Biochemist: How does a nanobody hold on to a site that mixes charged side chains, hydrophobic ones and exposed backbone? That is the problem posed by this target, a YlxR domain-containing protein.

Target sequence, possibly a single domain: MRTCVGCRAKAAKTELLRVVAVEGAVVPDLRGRSPGRGAHLHVDPGCLALAEKRRAFPRALRVDGPLETTAVRALLESS

Starting nanobody: DVQLQASGGGSVQAGGSLRLSCVASQNIEDILLMGWYRQVPGSQRERVALISEALINYAGSVEGRFTISRDNAKNSIYLQMNNLKPEDSAVYYCRALENSTYWGQGTQVTVSS

Folding the sequences together gives this model.
Amino acid sequence: MRTCVGCRAKAAKTELLRVVAVEGAVVPDLRGRSPGRGAHLHVDPGCLALAEKRRAFPRALRVDGPLETTAVRALLESS
Amino acid sequence: DVQLQASGGGSVQAGGSLRLSCVASQNIEDILLMGWYRQVPGSQRERVALISEALINYAGSVEGRFTISRDNAKNSIYLQMNNLKPEDSAVYYCRALENSTYWGQGTQVTVSS
Repeated sequence: MRTCVGCRAKAAKTELLRVVAVEGAVVPDLRGRSPGRGAHLHVDPGCLALAEKRRAFPRALRVDGPLETTAVRALLESS
Repeated sequence: DVQLQASGGGSVQAGGSLRLSCVASQNIEDILLMGWYRQVPGSQRERVALISEALINYAGSVEGRFTISRDNAKNSIYLQMNNLKPEDSAVYYCRALENSTYWGQGTQVTVSS
């Protein structure tokens, strides 16, 4: 079980997208093998918006400063 | 480039089931993400389900009724669609994400009341 950083609900690990911090950005970990600290998020624009509003990614990923979320947004919007 | 061939669409009565298949031209273990999308005329293509090594995800409208799966040996993903509703009628497209996004040609699903 993991907690969505957006809505704070618990879900199975495979139901949530794992993301990691890479060079100032939040990057999807689609294989589940990226090293380092990860955070989990529903594949849902609402949960992404909540995580951004709450500035949850820097806290969850334990990095300083803001993180860009364009890669996650692109995946959620598909195309 | 990844070529995708979708099949398994058809006509069913409400409450019925269908299984969609999508065969990829290359080893799907090398493809980061695959999934199913659907589109009705006049609307944008919408996500139905996604699958990767670490992710299995569904749109809320289909959760509990649809199941996505992968068979690496057959280079295929599937969408098992149960308890179909008229609102599920659409052209269903297979998607693959590798270096770019690739789409299949689509397969029509029609659900009658």

Structural biologist: Every structure here is computed, and each gain, loss or unchanged result is likewise an estimate rather than a measurement. Numbering is sequential along each chain, with no antibody scheme. In the starting model, the binder's CDR2 meets target Thr14, Leu16, Leu30, Arg31, Arg33 and Val43. CDR1 lies against target Leu30, Arg31 and Leu75, while the framework reaches target Val43 and Ser78.

Biochemist: Taking that design as the current lead, what does Asp30Pro/Leu55Tyr do?

Structural biologist: Predicted affinity decreases sharply. In CDR1, Asp30 only grazes target Arg31, whereas Leu55 in CDR2 rests against target Leu16 and Val43. The variant has no reliable placement on the target. Proline may distort its loop, or tyrosine may crowd the hydrophobic patch, but the two effects cannot be separated.

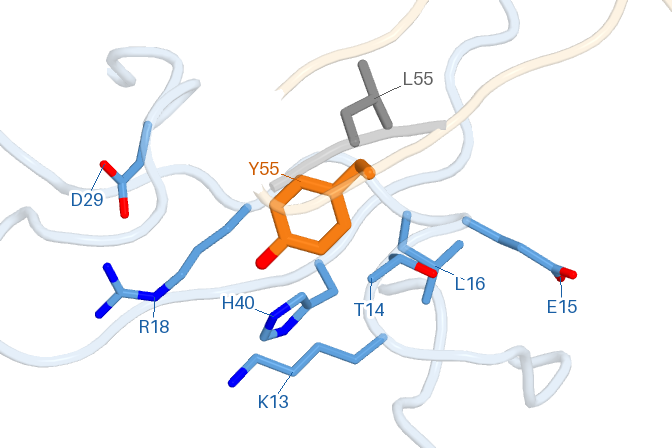
Leu55Tyr is overlaid on the earlier pose, with the old side chain gray, the new one orange and target residues, including Glu15, Leu16 and His40, blue. Dashes in these pictures mark polar contacts in a single prediction; the text follows the consensus of the predictions, so the two can differ.

Biochemist: What about Ser52Gly in CDR2?

Structural biologist: This variant is predicted to bind more weakly. Ser52 sits against target Leu30 and hydrogen-bonds to its backbone. With glycine, the binding geometry becomes uncertain, perhaps because the loop loses a supporting side chain and gains flexibility that this particular design cannot absorb.

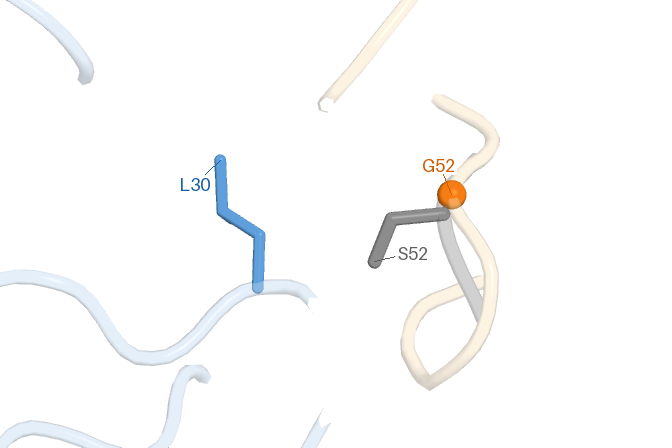
Ser52Gly is shown beside target Leu30.

Biochemist: And Asn57Ile, further along CDR2?

Structural biologist: Computed binding goes down. Asparagine lies against target Val43, and isoleucine keeps that contact while also reaching target Glu15. The contacts do not explain the loss.

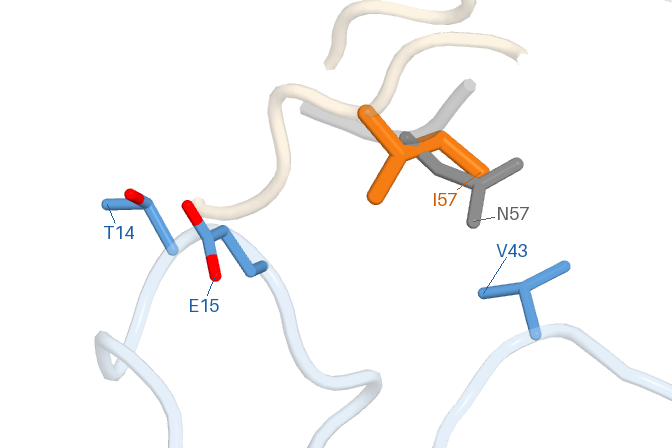
Asn57Ile appears with target Thr14, Glu15 and Val43.

Biochemist: How does a charge reversal in CDR1, Glu29Lys, fare?

Structural biologist: Predicted affinity stays about the same, and the change is not kept. Either residue hydrogen-bonds to target Arg31 through its own backbone, which probably makes the side chain's charge unimportant here.

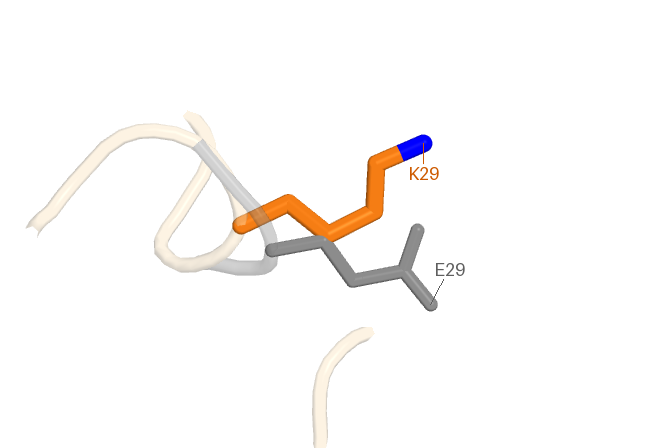
Glu29Lys is shown with no target residue near enough to draw.

Biochemist: What happens with Ala54Val in CDR2?

Structural biologist: The modelled interaction gets weaker. Ala54 shares a main-chain hydrogen bond with target Leu30, and the valine variant settles into no dependable arrangement. Where two backbones approach so closely, there may be little room for a branched side chain.

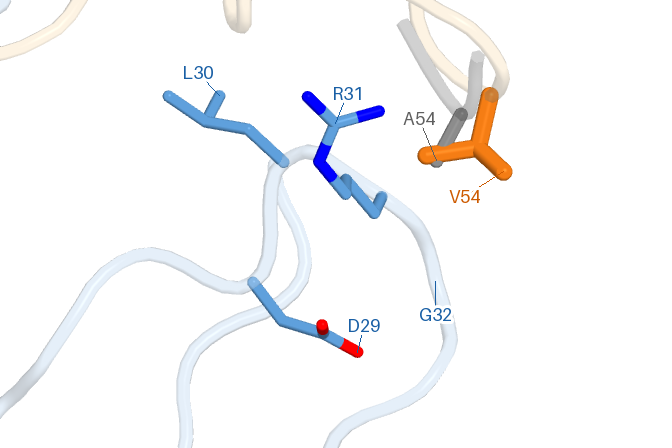
Ala54Val is drawn alongside target Asp29, Leu30, Arg31 and Gly32.

Biochemist: And the neighbouring pair Glu53Asp/Ala54Leu?

Structural biologist: Predicted affinity decreases. Binder Glu53 leans on target Arg31 and forms salt bridges with both it and Arg33; the variant's contacts are unresolved. Aspartate retains the charge with a shorter reach, while leucine adds bulk beside the backbone bond to target Leu30. Either could be responsible.

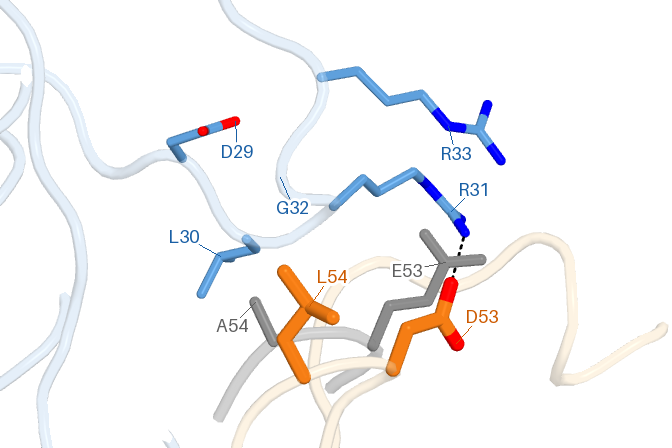
Glu53Asp/Ala54Leu is shown with the target stretch from Asp29 to Arg33.

Biochemist: Back in CDR1, what does Leu32Phe give?

Structural biologist: Computed binding goes down steeply. Binder Leu32 nestles against target Arg31, whose side chain offers a hydrocarbon stretch as well as a charge. With phenylalanine, no convincing complex emerges. A rigid ring may simply not fit where leucine does, although both are hydrophobic.

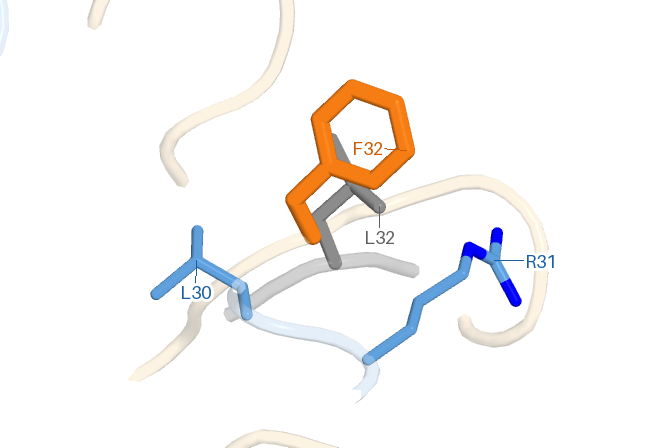
Leu32Phe appears next to target Leu30 and Arg31.

Biochemist: What is the result of Glu53Arg/Ile56Val in CDR2?

Structural biologist: It is predicted to bind much more weakly, and its position on the target is uncertain. Arginine puts a positive charge where glutamate pairs with target Arg31 and Arg33, so repulsion is plausible. Ile56 makes a backbone hydrogen bond with target Thr14 that valine could in principle retain, though a cost there cannot be excluded.

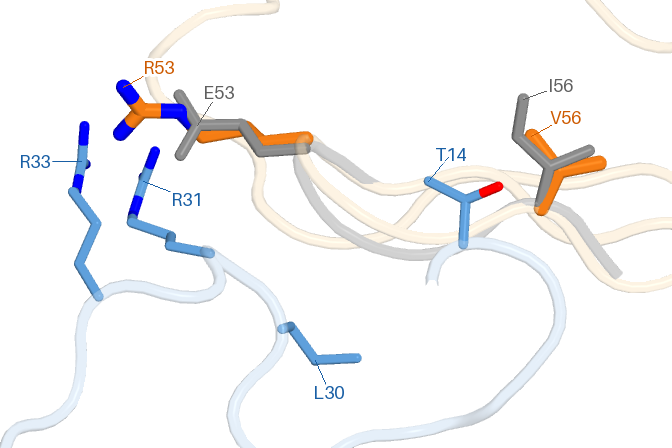
Glu53Arg/Ile56Val is overlaid on the earlier pose with target Thr14, Leu30, Arg31 and Arg33.

Biochemist: And Glu53Trp alone?

Structural biologist: The modelled interaction weakens, leaving no trustworthy set of contacts. Tryptophan can stack against arginine, but it cannot reproduce the salt bridges to target Arg31 and Arg33. This single change suggests that the acid matters, although the added bulk may also hurt.

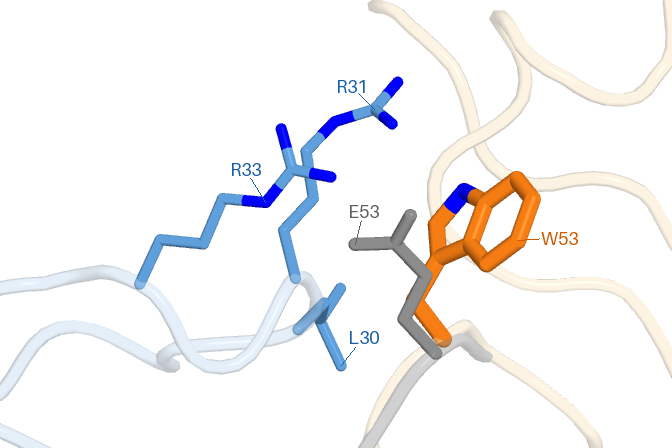
Glu53Trp is drawn with target Leu30, Arg31 and Arg33.

Biochemist: What do two threonines in CDR2 do, Leu55Thr/Asn57Thr?

Structural biologist: Computed binding goes down, so the starting design remains the current lead. Both original residues touch target Val43, and Leu55 also meets target Leu16. The variant cannot be placed with confidence. Short, polar threonine may cover this patch less well than leucine, but neither change is isolated.

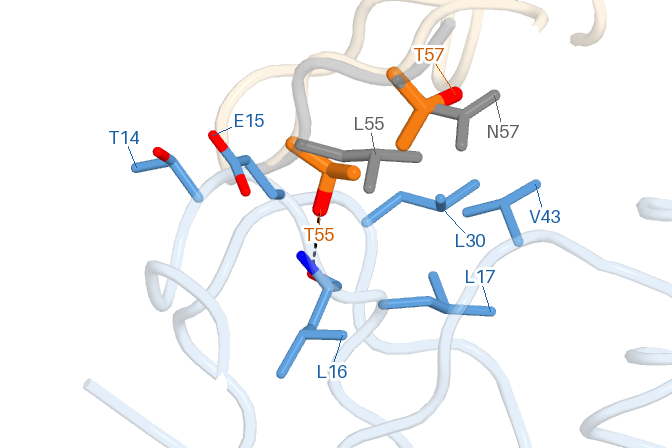
Leu55Thr/Asn57Thr appears among target residues including Glu15, Leu16, Leu17 and Val43.

Biochemist: How about Ile56Leu/Asn57Ile?

Structural biologist: Predicted affinity increases, and this becomes the current lead. Leu56 preserves the backbone bond with target Thr14, and Ile57 contacts target Glu15 in addition to Val43. Elsewhere, binder Leu32 gains contact with target Leu30. Since Asn57Ile alone is unfavorable, Ile56Leu makes the difference in this pairing, possibly by letting the loops seat differently. Its effect without Ile57 is unknown.

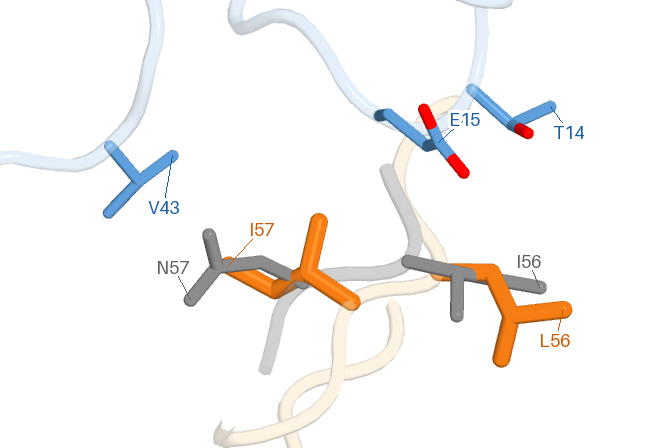
Ile56Leu/Asn57Ile is shown with target Thr14, Glu15 and Val43.

Biochemist: Moving to CDR3, what does Thr101Val do?

Structural biologist: The variant is predicted to bind much more tightly and takes over as the current lead. Threonine has no persistent target contact, and valine merely brushes target Ser78. The new hydrogen bonds arise elsewhere: framework Arg47 reaches the backbone of target Ser79, and CDR3 Arg95 engages both the backbone and side chain of target Ser78. Replacing a hydroxyl with a methyl may therefore act indirectly, helping this face of the binder settle against the end of the target helix.

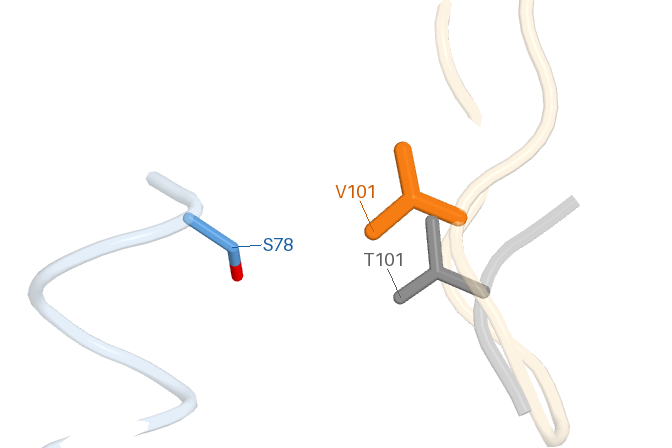
Thr101Val appears beside target Ser78.

Biochemist: What does Ser52Gly do in this background?

Structural biologist: Computed binding goes up, and glycine joins the current lead. Ser52 still hydrogen-bonds to the backbone of target Leu30 at this stage, though it no longer packs against that residue; glycine makes no lasting contact. Losing a bond does not explain the gain. Perhaps flexibility that is costly in the starting design becomes useful once the interface has more support elsewhere.

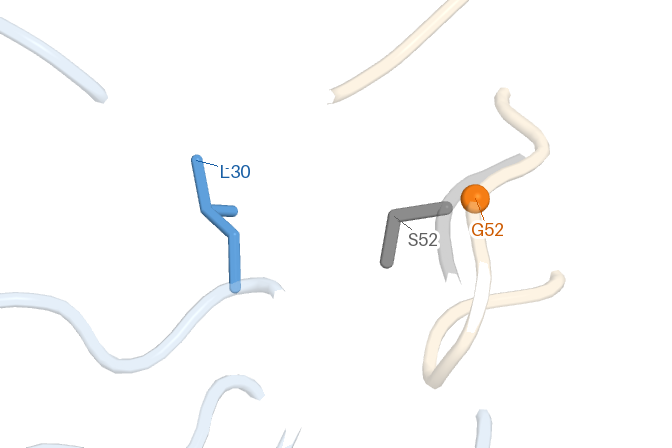
Ser52Gly is drawn with target Leu30.

Biochemist: And Glu29Arg/Glu53Arg, across CDR1 and CDR2?

Structural biologist: The modelled interaction gets far weaker, with no well-defined complex. Binder position 29 bonds to target Arg31 through its backbone and tolerates lysine in the starting design. Suspicion thus falls on Glu53Arg, which replaces the salt-bridge partner of target Arg31 and Arg33 with a like charge, although this pair cannot prove it.

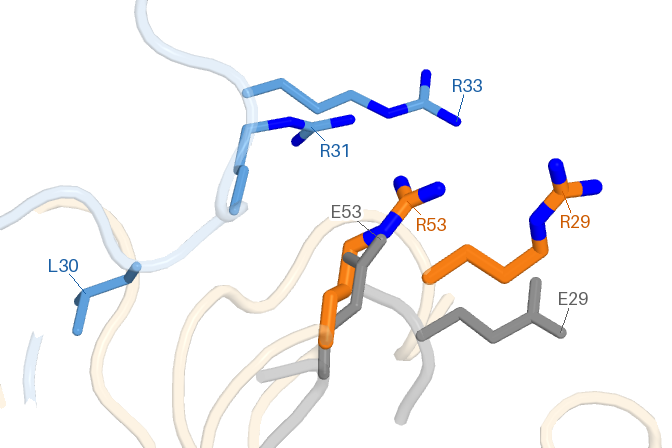
Glu29Arg/Glu53Arg is shown with target Leu30, Arg31 and Arg33.

Biochemist: What about Ser100Arg in CDR3?

Structural biologist: Computed binding is essentially unchanged, and serine stays. Neither residue keeps a contact with the target, which probably explains why a large shift in size and charge matters so little.

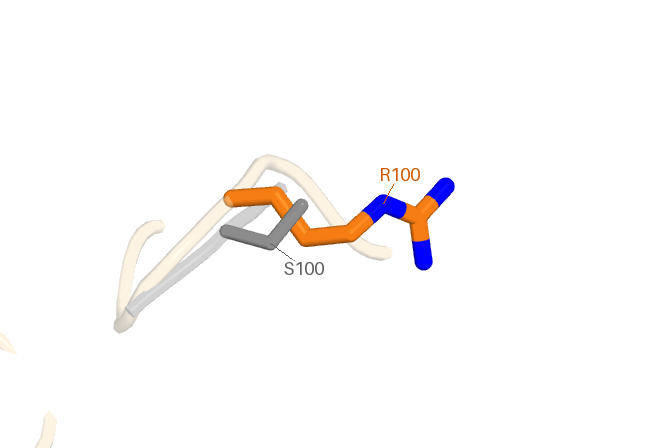
Ser100Arg appears without any target residue close enough to include.

Biochemist: How does Ile57Lys in CDR2 turn out?

Structural biologist: There is a large decrease in predicted affinity. Ile57 lies against target Glu15 and Val43. Lysine might seem a natural partner for that glutamate, but the variant finds no reliable binding arrangement. The position probably depends on close packing, and placing a charge against valine could carry a desolvation cost.

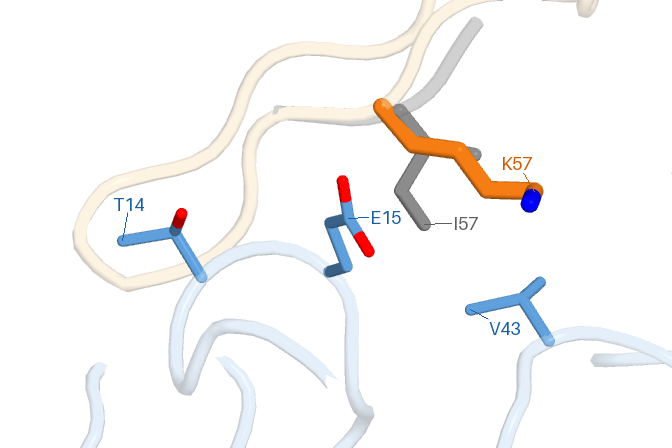
Ile57Lys is drawn beside target Thr14, Glu15 and Val43.

Biochemist: And Leu55Phe/Leu56Phe in the same loop?

Structural biologist: That variant is predicted to bind far more weakly and is not kept. In the current lead, Leu55 fits against target Leu16 and Leu17, while Leu56 shares a backbone bond with target Thr14. With both rings, the binding mode is unresolved. Extra bulk may hold the loop away from the target, though either change could dominate.

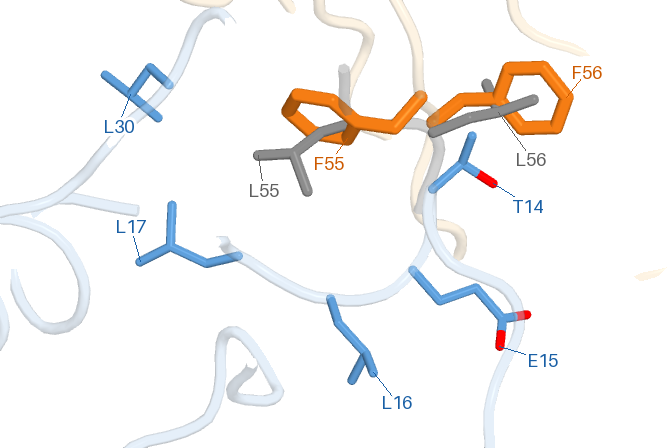
Leu55Phe/Leu56Phe is overlaid on the earlier pose with target residues including Thr14, Leu16 and Leu17.

Biochemist: Which design comes out best overall?

Structural biologist: The one carrying Ser52Gly/Ile56Leu/Asn57Ile/Thr101Val. It is predicted to bind much more tightly than the start, and its interface is modelled with confidence.

Final sequence: DVQLQASGGGSVQAGGSLRLSCVASQNIEDILLMGWYRQVPGSQRERVALIGEALLIYAGSVEGRFTISRDNAKNSIYLQMNNLKPEDSAVYYCRALENSVYWGQGTQVTVSS

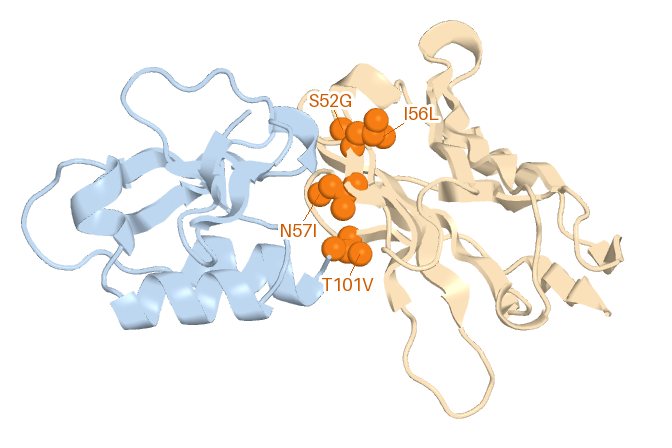
The whole final complex shows the target in pale blue and the binder in pale orange, with side chains that differ from the start as orange spheres.

Biochemist: So what does this target want from a binder?

Structural biologist: The predictions favor glutamate at binder position 53, facing target Arg31 and Arg33, with aliphatic side chains doing much of the packing. Binder Leu32 covers target Leu30 and Arg31, Leu55 meets target Leu16 and Leu17, and Ile57 lies against target Glu15 and Val43. That isoleucine is favored in company with Leu56, whose backbone bonds to target Thr14.

They also favor valine at binder position 101, accompanied by hydrogen bonds from binder Arg95 and Arg47 to target Ser78 and Ser79. Alanine is preferred to valine at position 54. Glycine at 52 helps in the improved background and hurts in the starting one, so a change must be judged in context. Binder positions 29 and 100 each tolerate a positive residue without benefit.

The models argue against aromatic rings at binder positions 32 and 53 and against lysine at 57. With less certainty, because the evidence comes from paired changes, they also discourage arginine at 53, threonine at 55 and aromatic bulk at 55 or 56.